Researcher: What is the starting design, and how does it sit? The target is a V-SNARE coiled-coil homology domain-containing protein from Phytophthora fragariae.

Target: MPAEPSMVDELMNMHKLIELVGRRIDDVKAKGLDAEVLQRSADMYRKKLNEMENRFCASNSFQCSSAYVVTRAK

Starting nanobody: QVKLEESGGGLVQAGGSLRLSCAASGSTSSIAFMGWFRQAPGKEREFVADILWDTGVTYYADSVKGRFTIYRDNYKNTVYLQMNSLKPEDTAVYYCNALLISDMKDYWGQGTQVTVSS

Backbone model:
């Protein structure tokens, strides 16, 4: 069975969210403001993404690579 | 597409309070951030506050920290801005903003006027 579409969509949305938080961090820093809280949120999202990828890999071991996930996220 | 509708603006004396509301409707799946910007006449639009929708983590411009509070309704795609200890320099058009995960785009309301008299 291929991976559930909702599982792939969740991985894609987490990648997008991390990128959006990163853009906001850059904007805050460009204005000379403190981005520490946003950086901690980004770190939390990256940890969550790693956990989601591990669960995905446990279900789909032969397809477990960062390149595959990033390609599907497009 | 998302539509944002602001309300709650008006005229208030310095030291007073107002609460702004912004309701999102339409294709509202996957909001990343919602928040507020403001623009005074002849000035560039400036960030006021936003909230990271998933976690509720808030961020404020230094000029409003401690006086303004942003929060969301847990059951609606609605964000509020409680503005206390208002000053004449807070006079501006306040714009609601939403950044959606699904298309990674910012959406803007039409704005609501806040005027603080001395």
């Amino acid at each position: 069975m291929p991976a559930e579409p909702s599982m792939v969509d969740e991985l894609m949305n987490m990648h997008k969210l991390i990128e959006l938080v990163g853009r906001r961090i850059d904007d805050v820093k460009a204005k000379g403001l403190d981005a520490e809280v946003l950086q901690r949120s980004a770190d939390m999202y990256r940890k969550k993404l790693n956990e989601m990828e591990n669960r995905f890999c446990a279900s789909n071991s032969f397809q477990c690579s960062s390149a595959y996930v990033v390609t599907r996220a497009k | 597409q998302v539509k944002l509708e602001e309300s709650g603006g008006g005229l208030v004396q310095a030291g007073g309070s107002l609460r702004l509301s912004c309701a999102a409707s339409g294709s509202t799946s996957s909001i990343a951030f919602m928040g507020w910007f403001r623009q005074a006449p002849g000035k560039e639009r400036e960030f006021v506050a936003d909230i990271l929708w998933d976690t509720g983590v808030t961020y404020y411009a230094d000029s409003v920290k401690g006086r303004f509070t942003i929060y969301r309704d847990n059951y609606k795609n609605t964000v509020y801005l409680q503005m206390n200890s208002l000053k004449p320099e807070d006079t501006a058009v306040y714009y609601c903003n939403a950044l959606l995960i699904s298309d990674m785009k910012d959406y803007w309301g039409q704005g609501t006027q806040v005027t603080v008299s001395s």

Modeller: The structures and binding effects here are all computed, not measured. Numbering is sequential along each chain, without an antibody scheme.

The nanobody lies against a largely helical surface. In CDR1, Phe33 nestles against target Val21, Arg24 and Leu38. In CDR2, Asp50 forms a salt bridge with target Arg24, Leu52 and Asp54 meet target Tyr45, and Tyr59 reaches target Val28 and Asp34. CDR3 covers target Asn13, Lys16, Leu17, Glu19 and Leu20.

Researcher: The first step changes the binder's salt-bridge partner for target Arg24. What does p.Asp50Arg do?

Modeller: It is predicted to diminish binding sharply. No reliable pose emerges, probably because an attractive charge pair becomes two repelling positive charges.

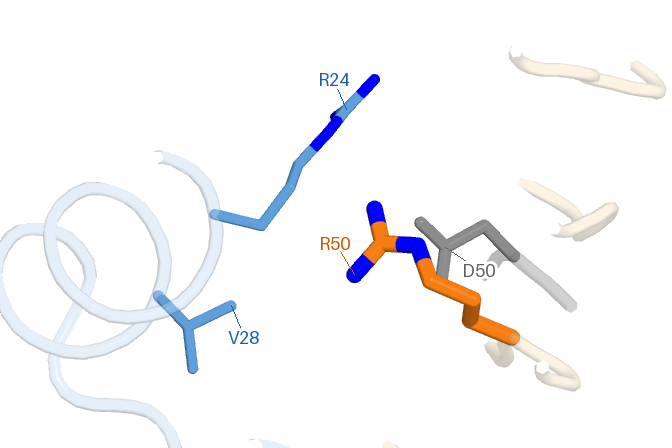
The p.Asp50Arg change beside target Arg24 and Val28, with the old side chain gray, the new one orange and target residues blue. In every panel, a dashed line is a polar contact in that particular model; only those that persist from model to model count as bonds in the text.

Researcher: What about p.Ala32Gly + p.Leu52Arg + p.Tyr59Trp? Ala32 grazes target Leu17 and Leu20, Leu52 rests on target Tyr45, and Tyr59 meets target Val28 while hydrogen-bonding to the Asp34 backbone.

Modeller: Together they are expected to hurt badly, and the placement becomes uncertain. Added charge or bulk may spoil the packing, but no single change can be blamed.

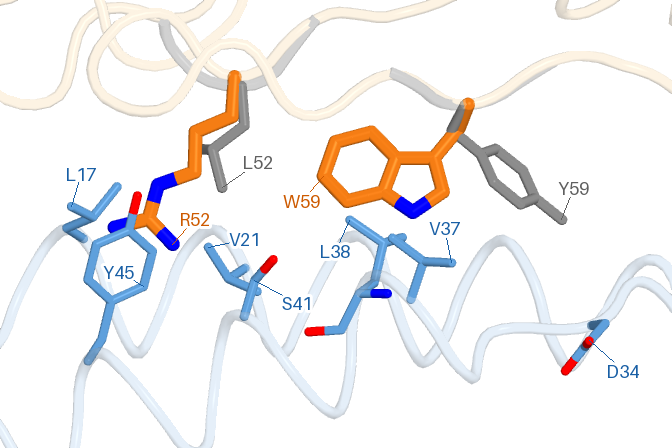
The p.Tyr59Trp and p.Leu52Arg changes laid onto the earlier pose, near target Asp34, Leu38 and Tyr45.

Researcher: Binder Phe33 touches target Val21, Arg24 and Leu38. How does p.Phe33Leu fare?

Modeller: It is predicted to diminish binding, with no dependable pose. Leucine stays hydrophobic but probably fills this space less well than a flat ring.

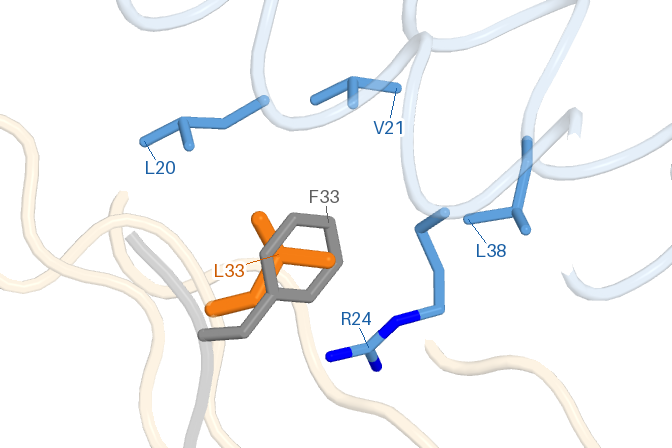
The p.Phe33Leu change among target Leu20, Val21, Arg24 and Leu38.

Researcher: And p.Ile101Gln, where isoleucine lies against target Asn13, Lys16 and Leu17?

Modeller: That is expected to hurt greatly. The new contacts are unresolved, but a polar amide plausibly suits the target's leucine and the carbon stem of its lysine poorly.

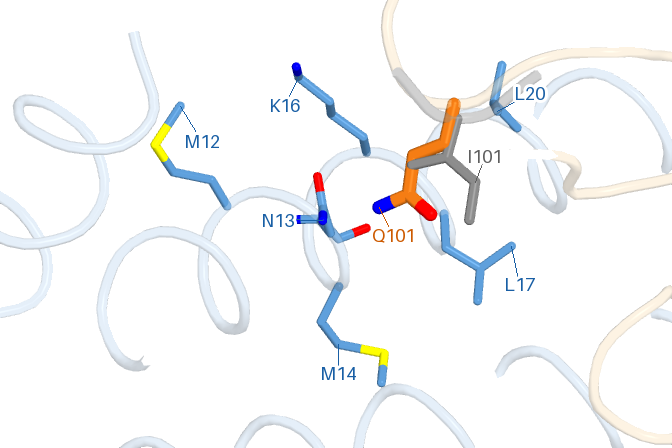
The p.Ile101Gln change laid onto the earlier pose, beside target Asn13, Lys16 and Leu17.

Researcher: Back at the ring facing target Val21, Arg24 and Leu38, what does p.Phe33Tyr do?

Modeller: It is predicted to diminish binding severely, leaving no trustworthy arrangement. Tyrosine adds only a hydroxyl, so the site may lack room or a hydrogen-bond partner for it.

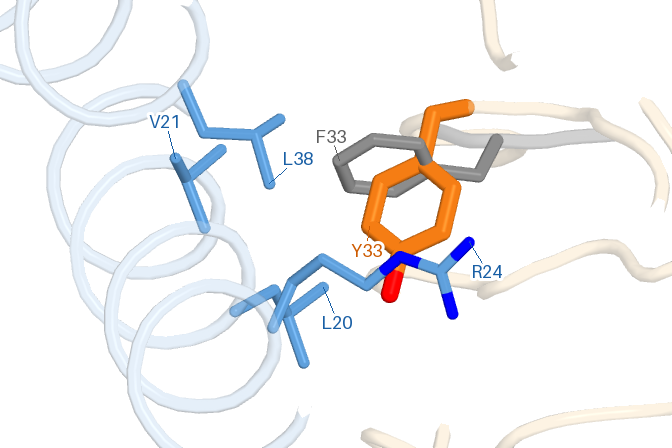
The p.Phe33Tyr change with target Leu20, Val21, Arg24 and Leu38.

Researcher: Next is p.Asp54Asn + p.Thr55Phe + p.Ile101Val. Asp54 hydrogen-bonds to target Tyr45, Thr55 skims target Met44 and Tyr45, and Ile101 covers target Asn13, Lys16 and Leu17.

Modeller: This combination is expected to hurt substantially, and its position is unclear. Lost charge, added bulk or a shorter hydrophobic side chain could each contribute.

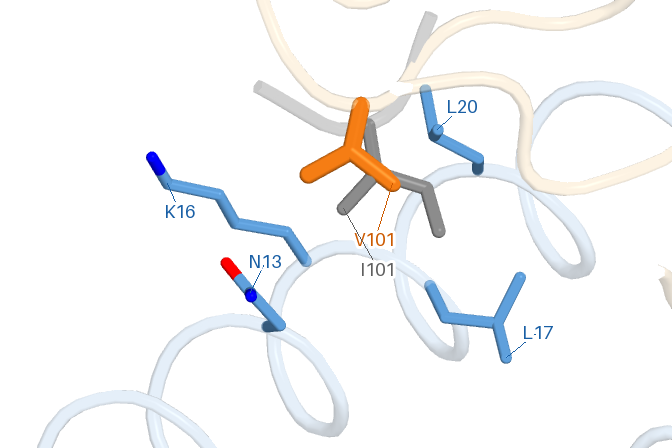
The p.Ile101Val change beside target Asn13, Lys16, Leu17 and Leu20.

Researcher: Binder Met104 lies along target Lys16, Glu19 and Leu20. What follows from p.Met104Asp?

Modeller: Binding is predicted to diminish steeply, without a settled pose. Aspartate probably gives up hydrophobic contact while bringing negative charge near target Glu19.

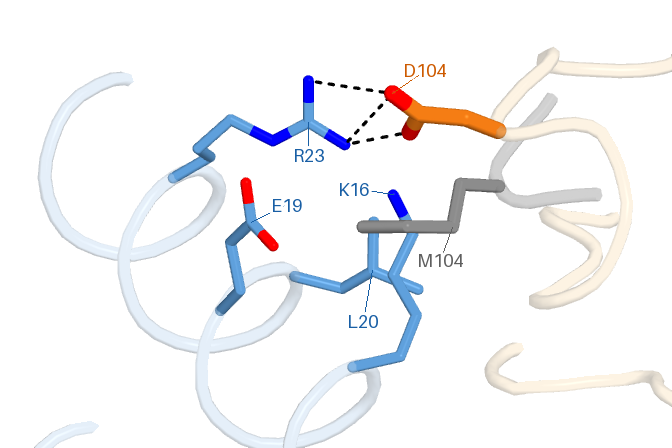
The p.Met104Asp change near target Lys16, Glu19, Leu20 and Arg23.

Researcher: Binder Leu99 leans on target Leu20. What follows from p.Leu99Asp?

Modeller: It is predicted to boost binding and becomes the working design. Asp99 forms a salt bridge with target Arg24. Elsewhere, binder Phe47 gains contact with target Lys31 and Leu33, while binder Ser102 loses its backbone hydrogen bond to target Lys16. A second polar partner for the arginine likely outweighs the losses.

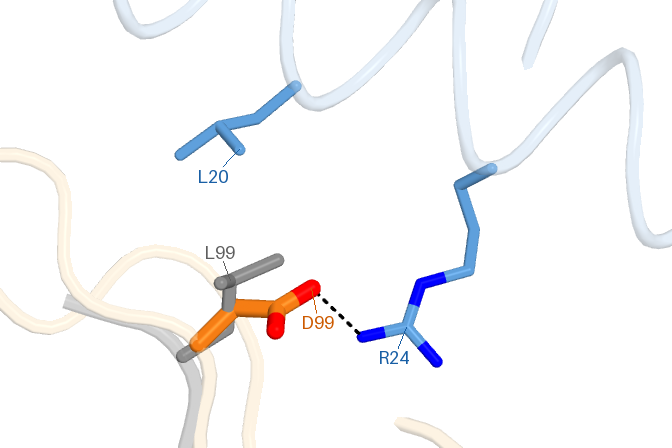
The p.Leu99Asp change beside target Leu20 and Arg24.

Researcher: How about p.Asp54Glu + p.Thr55Gly + p.Lys105Arg? Asp54 touches and hydrogen-bonds to target Tyr45, Thr55 brushes target Met44 and Tyr45, and Lys105 has no lasting contact.

Modeller: They are expected to hurt, so the working design stays. Glu54 still touches target Tyr45, now with a backbone hydrogen bond, and binder Ala32 gains contact with target Leu20. Neither Gly55 nor Arg105 engages steadily. Glycine may loosen the loop, but the contacts offer no clear explanation.

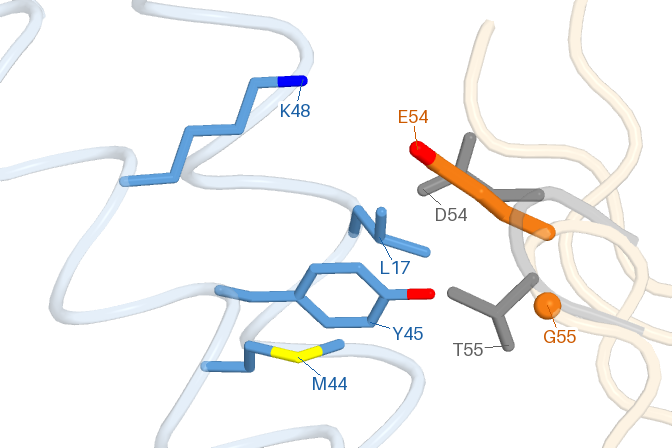
The p.Asp54Glu and p.Thr55Gly changes near target Met44, Tyr45 and Lys48.

Researcher: And p.Thr55Ile alone, at that glancing contact with target Met44 and Tyr45?

Modeller: This is expected to help, and it is carried forward. Ile55 settles against target Met44, whose flexible, nonpolar side chain probably favors the larger hydrophobic partner.

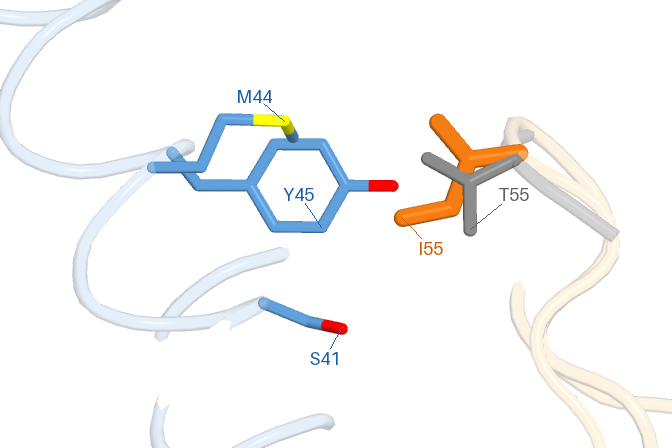
The p.Thr55Ile change with target Ser41, Met44 and Tyr45.

Researcher: Then comes p.Asp99Thr + p.Ser102Ala + p.Lys105Arg. Asp99 pairs with target Arg24, Ser102 just reaches target Lys16, and Lys105 lacks a steady partner.

Modeller: The set is predicted to boost binding, and all three join the working design. Thr99 hydrogen-bonds to target Arg24 and touches target Leu20, which binder Phe33 now meets too. Ala102 makes a backbone hydrogen bond to target Lys16, while Arg105 has no stable contact. Threonine's hydroxyl and methyl may serve its two neighbors at once, though its contribution is not isolated.

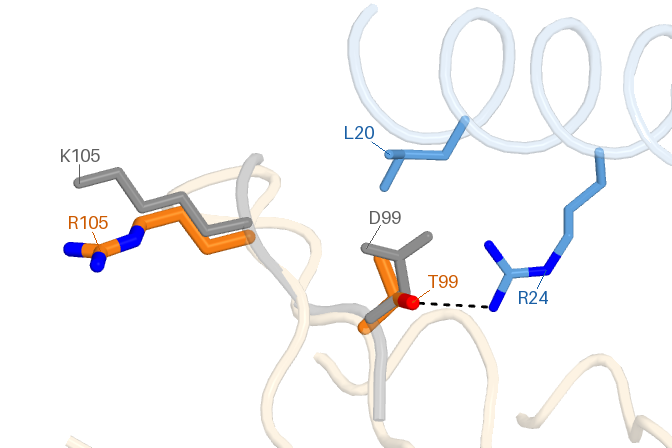
The p.Asp99Thr and p.Lys105Arg changes, shown with target Leu20 and Arg24.

Researcher: Binder Leu100 only grazes target Leu20. What does p.Leu100Phe do?

Modeller: Predicted binding is essentially unchanged, and leucine stays. Phenylalanine makes the same marginal contact, suggesting that its extra bulk adds little to the interface.

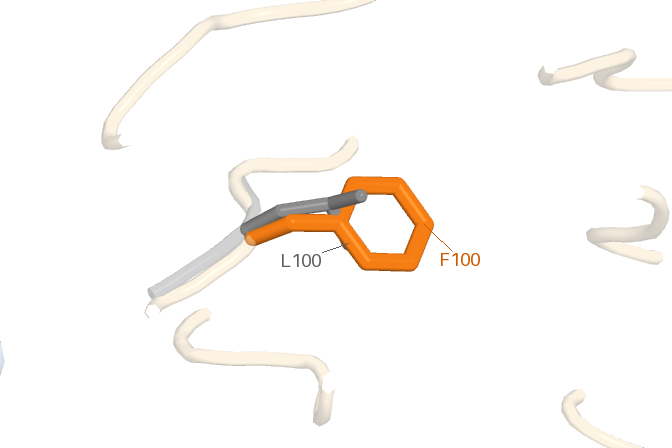
The p.Leu100Phe change, with no target residue close enough to draw.

Researcher: Consider p.Ala32Tyr + p.Val57Asp + p.Met104Leu. Ala32 skims target Leu17 and Leu20, Val57 meets target Val37, and Met104 spans target Lys16, Glu19 and Leu20.

Modeller: That step is expected to hurt heavily and yields no convincing pose. Crowding by tyrosine, charge against the target's valine and leucine's shorter reach are all possible causes.

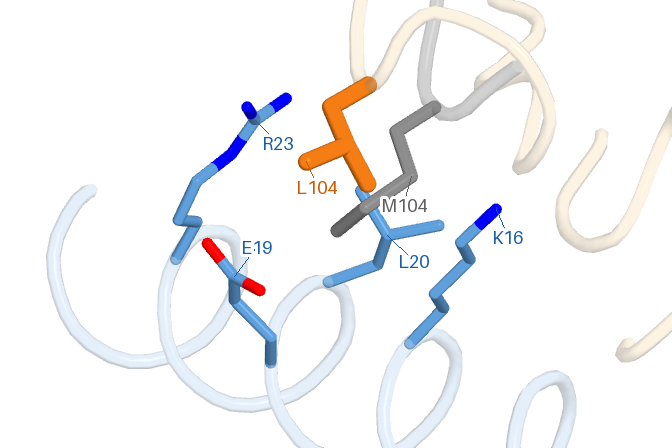
The p.Met104Leu change beside target Lys16, Glu19, Leu20 and Arg23.

Researcher: What about p.Asp106Arg, where aspartate makes only faint contact with target Arg24?

Modeller: It is predicted to diminish binding greatly. Arg106 puts positive charge close to target Arg24, so repulsion probably matters even at the interface's edge.

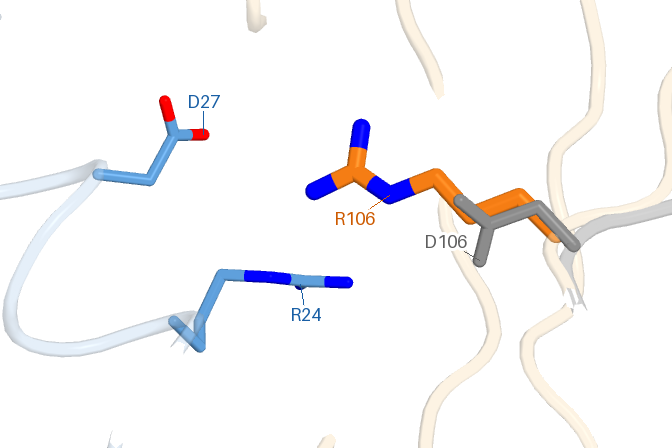
The p.Asp106Arg change near target Arg24 and Asp27.

Researcher: And p.Phe33Leu + p.Ile101Val + p.Asp106Asn? Phe33 contacts target Leu20, Val21, Arg24 and Leu38, Ile101 covers target Asn13, Lys16 and Leu17, and Asp106 brushes target Arg24.

Modeller: These are expected to hurt severely. The nanobody adopts a different pose: Leu33 retains only target Leu20 and Arg24, Val101 moves to target Val37, and Asn106 meets target Leu17. Shrinking two hydrophobic anchors may undermine the earlier arrangement.

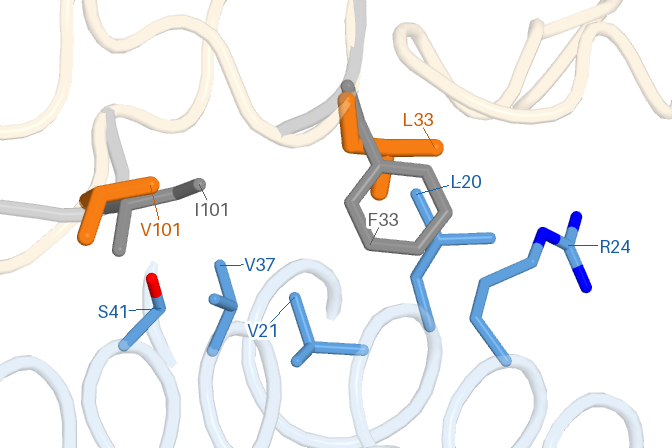
The p.Phe33Leu and p.Ile101Val changes, with the old binder laid onto the new pose, near target Leu20, Arg24 and Val37.

Researcher: How does p.Ser30Ile + p.Phe33Lys + p.Ile55Thr compare? Ser30 has no regular partner, Phe33 occupies its site around target Val21, and Ile55 touches target Met44.

Modeller: Binding is predicted to diminish drastically, and the pose is unresolved. Plausibly, lysine puts charge near target Arg24 while threonine surrenders hydrophobic contact.

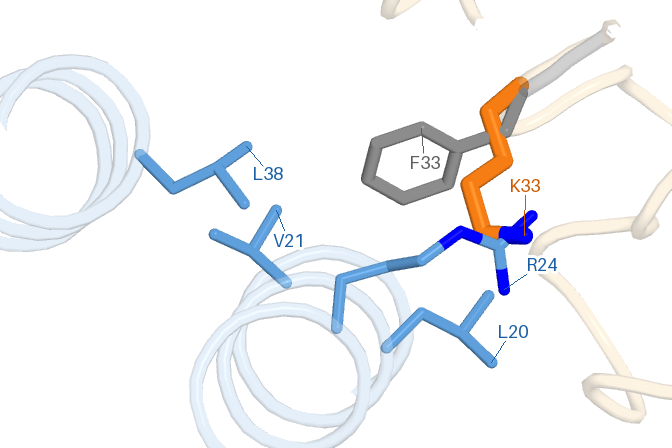
The p.Phe33Lys change laid onto the earlier pose, among target Leu20, Val21, Arg24 and Leu38.

Researcher: What of p.Ser30Pro + p.Phe33Gly + p.Thr99Ile? Binder Ser30 and Phe33 sit as before, and Thr99 links target Leu20 and Arg24.

Modeller: The trio is expected to hurt badly, with no reliable placement. Glycine removes the ring, isoleucine removes the hydrogen-bonding hydroxyl, and proline may reshape CDR1, but their effects cannot be separated.

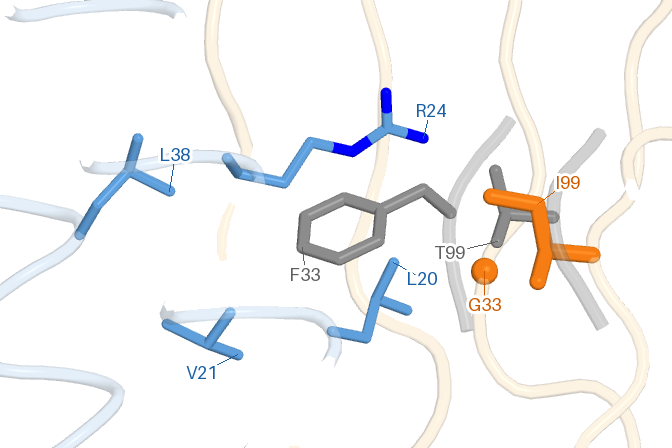
The p.Phe33Gly and p.Thr99Ile changes with target Leu20, Val21, Arg24 and Leu38.

Researcher: And p.Phe33Leu + p.Val57Ile + p.Tyr59Phe? Phe33 has the same neighbors, Val57 touches target Val37, and Tyr59 rests against target Val28 and Leu38.

Modeller: Though chemically conservative, they are predicted to diminish binding sharply, leaving the contacts uncertain. Leu33 was unfavorable alone and probably contributes, but neither other change is isolated.

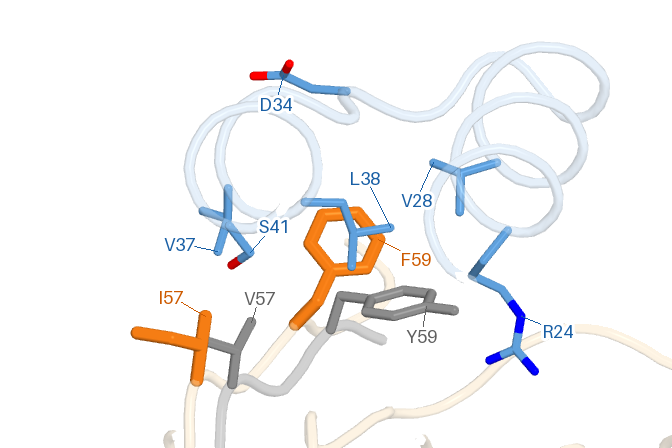
The p.Tyr59Phe and p.Val57Ile changes near target Val28, Asp34, Val37 and Leu38.

Researcher: Which design comes out best overall?

Modeller: The one carrying p.Thr55Ile + p.Leu99Thr + p.Ser102Ala + p.Lys105Arg. Together these are predicted to boost binding greatly over the start, with a confidently modelled interface.

Final design: QVKLEESGGGLVQAGGSLRLSCAASGSTSSIAFMGWFRQAPGKEREFVADILWDIGVTYYADSVKGRFTIYRDNYKNTVYLQMNSLKPEDTAVYYCNATLIADMRDYWGQGTQVTVSS

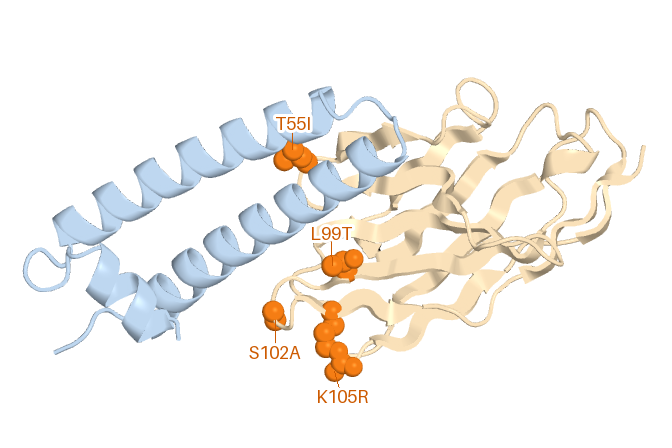
The whole final complex, with the target pale blue, the binder pale orange and side chains that differ from the start as orange spheres.

Researcher: So what does this target want from a binder?

Modeller: The predictions favor surrounding target Arg24 with a phenylalanine ring at binder position 33, an acid at 50 and a small hydrogen-bonding residue at 99, where threonine also reaches target Leu20.

They favor hydrophobic side chains on either side: binder Ile101 and Met104 along target Asn13 to Leu20, and binder Leu52, Ile55 and Val57 against target Tyr45, Met44 and Val37, respectively. Binder Tyr59 and framework Phe47 add aromatic contacts, while Asp54 and Ala102 supply hydrogen bonds, though several of these roles are never tested singly.

They disfavor positive charge at binder positions 50 and 106, polar replacements at 101 and 104, and shrinking or adding a hydroxyl to the ring at 33.